The target is YgfB, a UPF0149 family protein from Salmonella enteritidis PT4. The site considered here spans helices and neighboring loops, where many acidic side chains lie among a few hydrophobic ones.

Target sequence: MSIQNEMPGYNEMNRFLNQQGAGLTPAEMHGLISGMICGGNNDSSWQPLLHDLTNEGLAFGHELAQALRKMHAATSDALEDDGFLFQLYLPEGDDVSVFDRADALAGWVNHFLLGLGVTQPKLDKVTGETGEAIDDLRNIAQLGYDESEDQEELEMSLEEIIEYVRVAALLCHDTFTRQQPTAPEVRKPTLH

Starting minibinder, 93 residues: SKEMVRRFKAHLKPVAERFNSAANSPELKRAFREVYEAAQEDPEPDMEEVLETLLGIAEYAIEKGYGDEEGLRRVRRLLSLYLRRYRRYLARQ

In silico complex, binder last:
């Protein structure tokens, strides 16, 4: 039995957020929580930090608080999973347009960057492949916000962008939360 | 496990497509594809060795300028992440 079965679906989470009067979508909330986890927050301080960022420091009502604890636990477990169970929490279904998904993705990425930023005070100084990935995330956050001059190109590329964001988040998680890893060993190509 | 290998094989497909689009060396495209296809056909590939080899090809392409640098660097980031995660999986066995 999967922890994912205890997490509400997207529309149910949206209802909980709306009942609370929170100004975030489920994608934005998942992005923020994912960013805090990937940025190194690994204890119960995520709840007061989340309250400060999203609810003027006030705790959420019981239903939303329980749903968010489930989201946090499921997200943390998925980010640790070596088999890449981590997925972005985005709207899906036949009644969701590609523009709705792109807007949700931009919101997810913007809030992911917020969560990283509050947990990593020198985020702008990060270099190497993680810094490159963060720069890419900043650019991606602007795609669903700035232009939609080619809807067919957006449809064809959106799933590739979602996959890249997923991988970038995993890279950030490895970088900011990891123990000292064994340095990667790269074999030279064997051309036969 | 067989399930973990299957998941990594599935992740390699879009990486192979990205490398083929970004690289401009027919020799390196062929080398990458041959390693990828051999890994897909093998029911129990040495996935660490596969990932190391593919990463090496991508890094060589970057070093020599054999393609779109931004695209090649994205392929390198994907392979580097996959290799680190697979090694962590092996260490937990």

On the target, a loop carries D82, G83 and F84, while the helices present E129, E132 and D136 and a longer stretch from M156 to D174. Every structure and binding effect described here came from calculation, not from experiment.

Each design was made from the current lead, the best binder so far, and compared with it. Replacements always refer to the binder. The starting sequence was the first lead, although it could not be placed reliably on the target.

The first design, M4V in helix 1, left predicted binding as poor as before. Neither methionine nor the shorter valine gave a dependable model of the complex, so there were no contacts to compare.

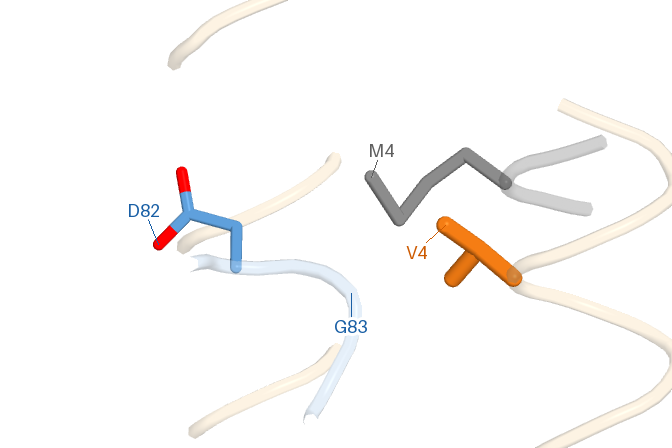
M4V near target D82 and G83, with the old side chain in gray, the new one in orange and target residues in blue. In every panel, a dashed line is a polar contact in that particular model; the description keeps to bonds found in a majority of the models.

M4H was neither favored nor disfavored by the calculation. With a polar ring at this position, the binder's placement remained uncertain.

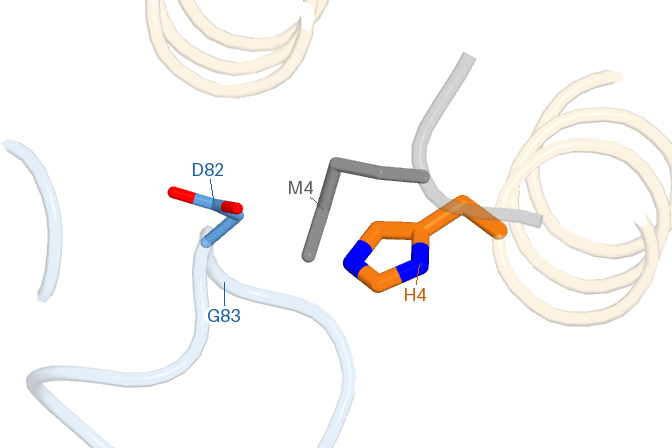
M4H beside target D82 and G83.

V50T/R85Q, in helices 3 and 4, was an equally poor predicted binder. Adding a hydroxyl at one position and removing a positive charge at the other produced no well-defined complex.

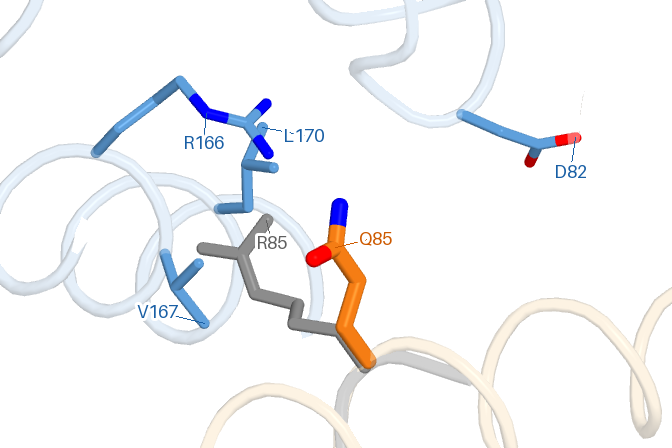
R85Q with target D82, R166, V167 and L170, the old binder overlaid on the new pose.

R84F/R88Y was not expected to help or hurt. Aromatic rings took the place of two arginines in helix 4, and the binding mode stayed unresolved.

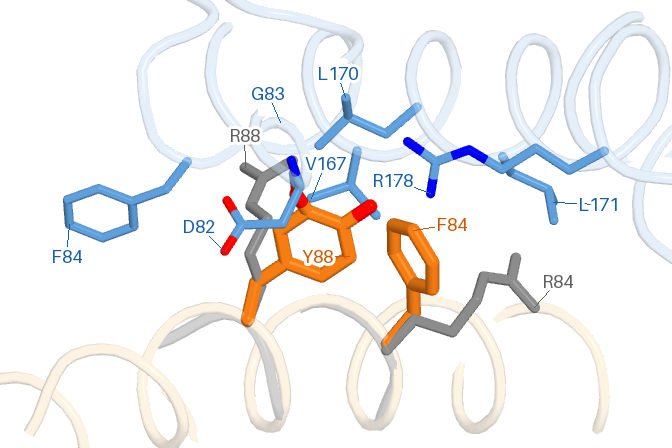
R84F/R88Y near target D82, F84, L170 and R178, with the old binder superimposed on the new pose.

R85K also made no difference to the poor prediction. Lysine preserved the charge, but without a trustworthy complex this said little about what the position needed. The starting sequence remained the current lead.

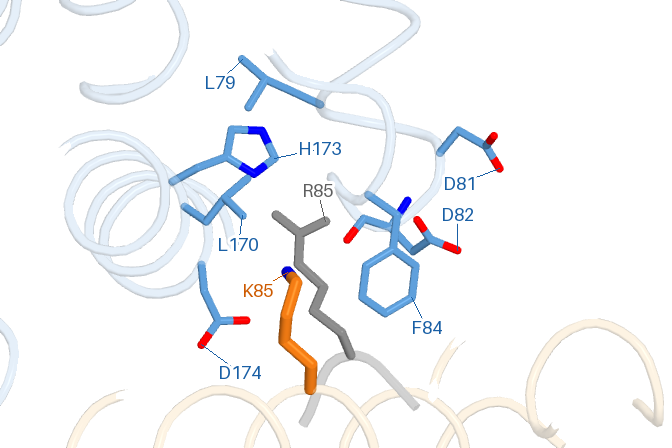
R85K among target L79, D81, D82, F84 and D174.

F8L/E17R/R84K was predicted to stabilize the complex greatly and became the current lead. The binder now adopted a defined position. In helix 1, L8 rested against target F84, while R17 lay along target M156 and E160 and formed salt bridges with E159 and E160. In helix 4, K84 only grazed target D174. Reversing the charge at position 17 plausibly turned repulsion into attraction, and leucine may have fitted the loop better than phenylalanine, but no single replacement could be credited.

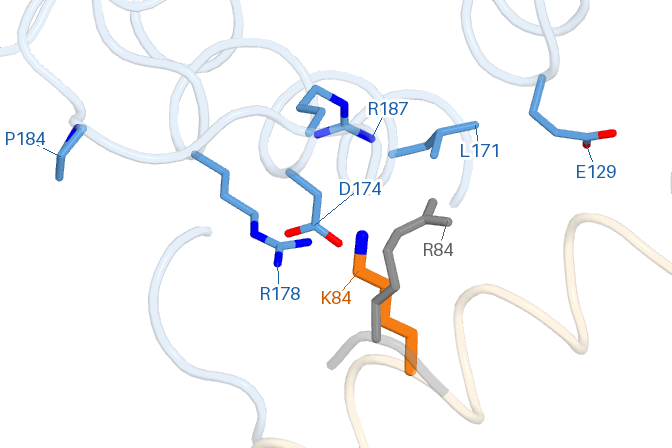
R84K with target L171, D174 and R178.

M4V/K13R was expected to enhance affinity, and both replacements were carried forward. Binder K13 had made no lasting contact, whereas arginine reached target E159 in a salt bridge. V4 kept methionine's contact with target F84 but gave up D82 and G83. Elsewhere, binder K84 gained a salt bridge to target D174, while binder R85 and R88 lost theirs to target D82. M4V alone had changed nothing earlier, but that binder lacked a defined interface, so its share here remained open.

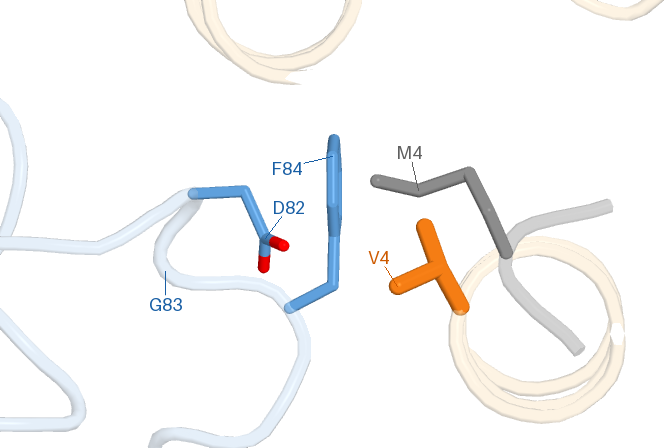
M4V against target D82, G83 and F84.

The calculation strongly disfavored P14H/R74N/R85T, which could no longer be positioned with confidence. In the current lead, P14 sat against target E159, E160 and E163, and R74 paired with target D136. Binder R85 bridged to target D174 and hydrogen bonded to the backbone of target L79 and D81. Shortening and neutralizing both arginines probably removed important anchors, although the bulkier histidine may also have contributed.

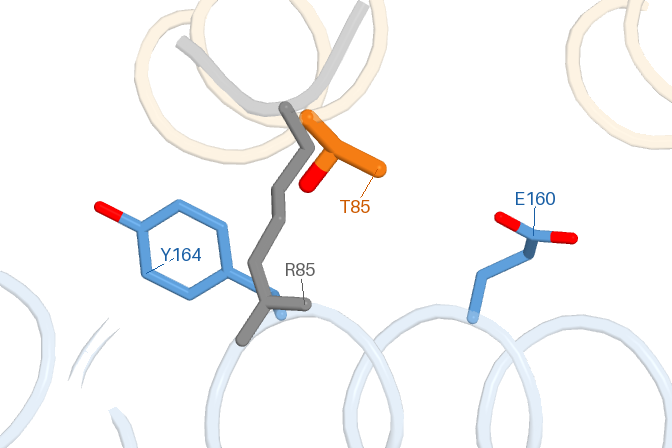
R85T with target E160 and Y164, the old binder laid over the new pose.

R7I/P14R/R18H was a much poorer predicted binder. Binder R7 had lain against target F84 and L85, which isoleucine scarcely reached. R14 formed a salt bridge with target E163, and H18 a hydrogen bond to the backbone of target E160, but binder R13 lost its bridge to target E159. The new polar contacts apparently could not offset the looser hold on the loop and the other shifts along helix 1.

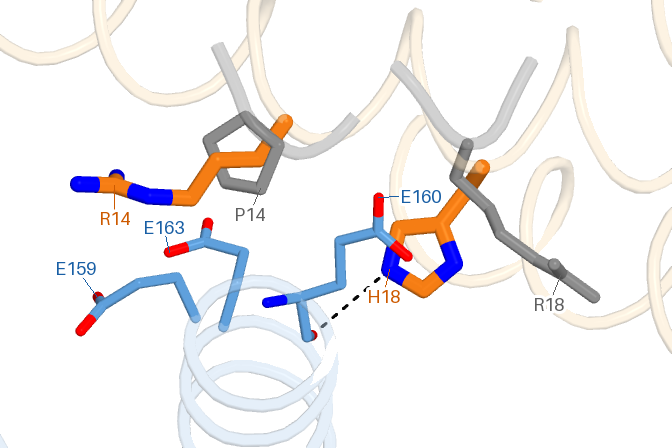
P14R/R18H facing target E159, E160 and E163.

With R17N/R18H/Y89K, expected affinity was about the same, and the current lead was retained. N17 still touched target E160 but lost arginine's salt bridge to it and the contact with target M156. H18 lay against E160 as arginine had, while K89 added a salt bridge to target D82, which tyrosine had simply touched. The loss and gain may have balanced, or each may have mattered little.

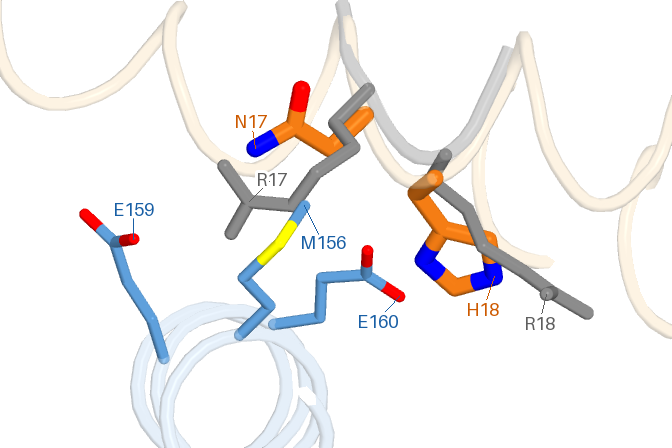
R17N/R18H alongside target M156, E159 and E160.

K84V/R85K was predicted to destabilize the complex. V84 exchanged a salt bridge with target D174 for contact with target P184. K85 kept its own bridge to D174, but lost arginine's hydrogen bonds to the backbone of target L79 and D81 and sat near the positive target R178. Lysine preserves charge without reproducing arginine's spread of hydrogen bond donors, which may explain part of the cost.

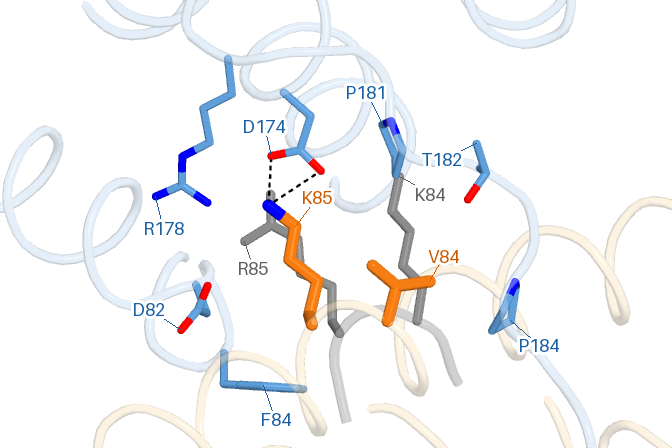
K84V/R85K with target D82, F84, D174, R178 and P184.

V4R/P14R/R18H was expected to reduce affinity. R4 left target F84 for salt bridges with D81 and D82, R14 bridged to target E159 and E163, and H18 bonded to the backbone of target E160. Meanwhile, binder R77, L78 and Y89 lost packing against target Y164, E163 and D82, respectively. Even on an acidic surface, extra salt bridges may not repay a poorer fit elsewhere.

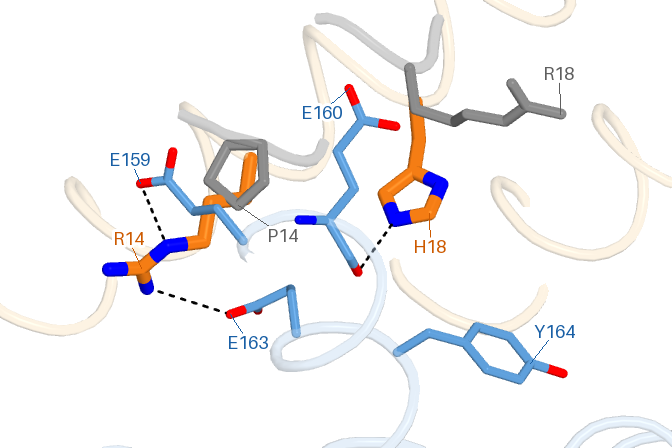
P14R/R18H near target E159, E160, E163 and Y164.

H11Q/R77N was expected to hurt binding badly. Binder R77 had formed salt bridges with target E129, E132 and D136, hydrogen bonded to Y164 and touched L171. The short, neutral asparagine merely brushed target E129 and R187. Q11 retained much of histidine's role, but lost the hydrogen bond to target E163 and the packing against target F84. Dismantling the arginine network seemed the larger change, though the two were not tested separately.

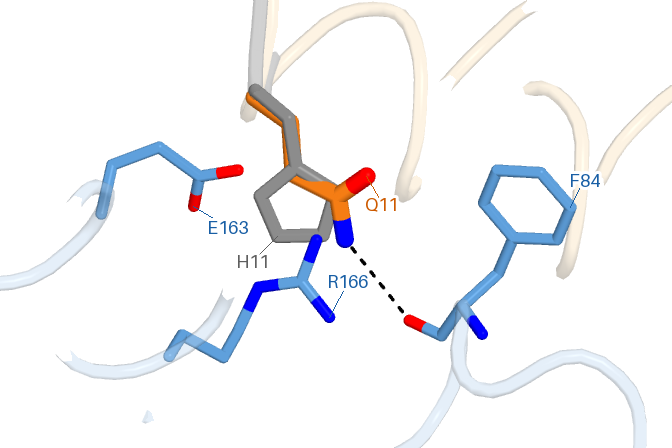
H11Q among target F84, E163 and R166.

P14L/L81Y was disfavored by the calculation. L14 touched the same target glutamates as proline, and Y81 kept leucine's contacts with target V167 and L170 while adding L171. These local contacts did not explain the result. The larger side chains may have shifted the binder, since its R13 lost the bridge to target E159 and its L78 moved off target E163.

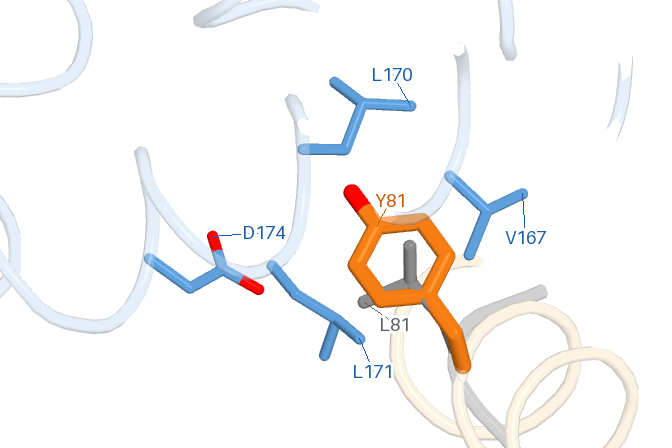
L81Y against target V167, L170, L171 and D174.

For H11F/R76Y, the prediction was a severely destabilized complex, with no credible placement of the binder. Binder H11 had hydrogen bonded to target E163, R166 and the backbone of F84, which a phenylalanine ring cannot do. Tyrosine likewise lacked the charge that had paired binder R76 with target E129. Either loss of polar chemistry could have been responsible.

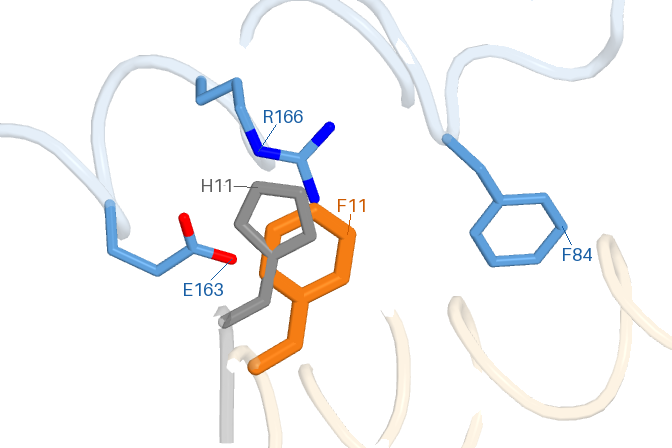
H11F with target F84, E163 and R166.

R85Q on its own was expected to reduce affinity sharply. Glutamine still lay against target D82 and F84 and bonded to the backbone of D82, but the salt bridge to target D174 and the backbone bonds to target L79 and D81 were gone. This design isolated binder position 85 and suggested that arginine's length, charge and donors together tie the target's loop to its helix. The same replacement had been uninformative earlier, when there was no defined interface to lose.

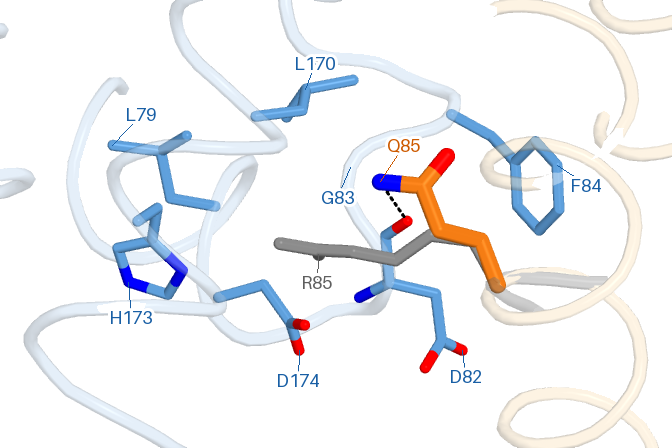
R85Q amid target L79, D82, F84 and D174.

R77N/Y82F/R88W was a far poorer predicted binder, and its position on the target became uncertain. Besides removing binder R77 again, it deleted the hydroxyl through which Y82 had bonded to target E163 and the charge through which R88 had paired with target D174. The outcome was consistent with a major role for R77, without separating it from the other losses.

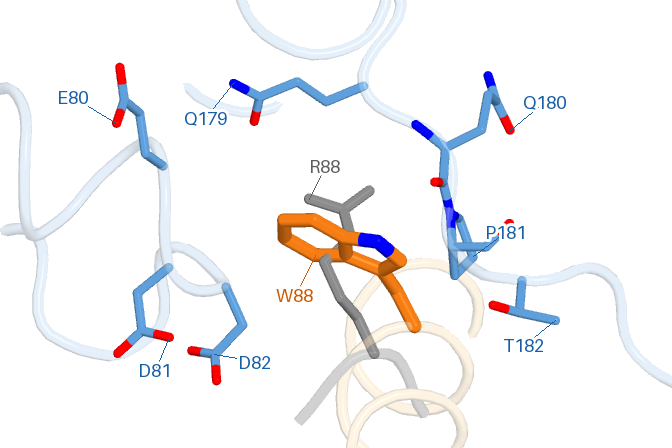
R88W near target E80, D81, D82 and Q179.

R18M was favored by the calculation and became the current lead. Methionine rested against target E160, as arginine had done without forming a salt bridge. Elsewhere, binder V4 and R7 gained contacts with target G83, and binder R74 packed against target D136. Losses included the bond from binder H11 to the target F84 backbone and the bridge from binder K84 to target D174. A flexible, uncharged chain may suit a position used only for packing, but the contacts gave no clear explanation.

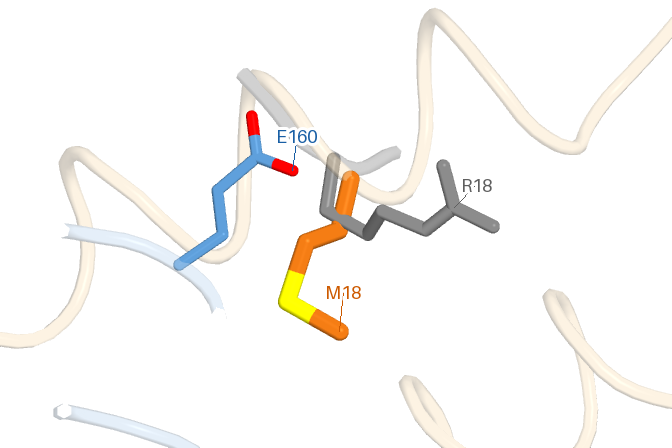
R18M beside target E160.

R92S left predicted stability essentially unchanged and was not kept. Binder R92 had formed a salt bridge with target D82 while lying close to the like-charged target R178, and serine made no persistent contact. Attraction and repulsion may have roughly cancelled at this end of helix 4.

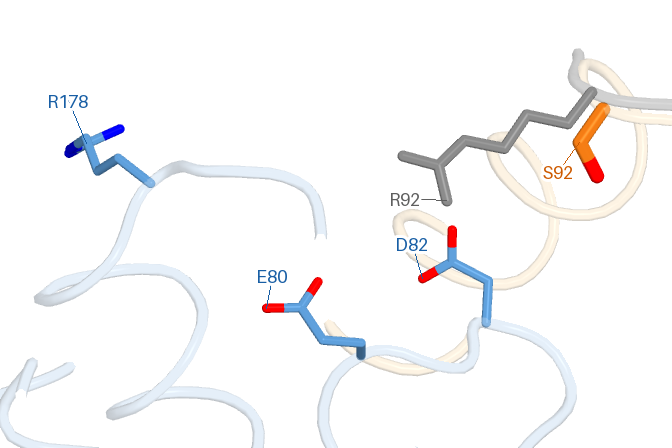
R92S with target E80, D82 and R178.

The best design overall was M4V/F8L/K13R/E17R/R18M/R84K, a far better predicted binder than the start, with a confidently modelled interface.

Final sequence: SKEVVRRLKAHLRPVARMFNSAANSPELKRAFREVYEAAQEDPEPDMEEVLETLLGIAEYAIEKGYGDEEGLRRVRRLLSLYLKRYRRYLARQ

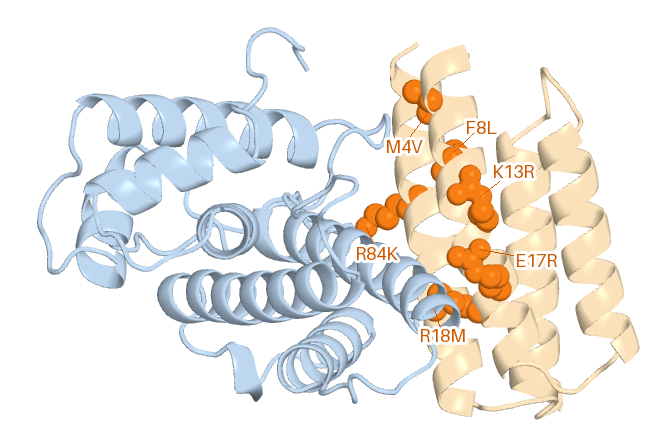
The whole final complex, with the target in pale blue, the binder in pale orange and side chains that differ from the start as orange spheres.

Taken together, the predictions favored a binder that meets this target with helices 1 and 4, placing long positive side chains around a modest hydrophobic patch. On helix 4, the clearest preference was for arginine at position 85, linking target D174 to the loop backbone. Arginines at 74, 76 and especially 77 engaged the acidic cluster of target E129, E132 and D136, although their support came from combined replacements. Binder L78 and L81 covered target V167, and the Y82 hydroxyl bonded to target E163.

On helix 1, the favored designs had aliphatic residues at 4 and 8 and arginine at 7 around target F84, with histidine at 11 bonding to target E163 and R166. Arginines at 13 and 17, a compact proline at 14 and methionine at 18 faced target E159 and E160. The calculation disfavored designs that shortened and neutralized the central arginines of helix 4, enlarged position 14, or traded polar contacts for aromatic bulk. Added positive charge was not enough in itself, and it appeared useful only where the surrounding fit was preserved.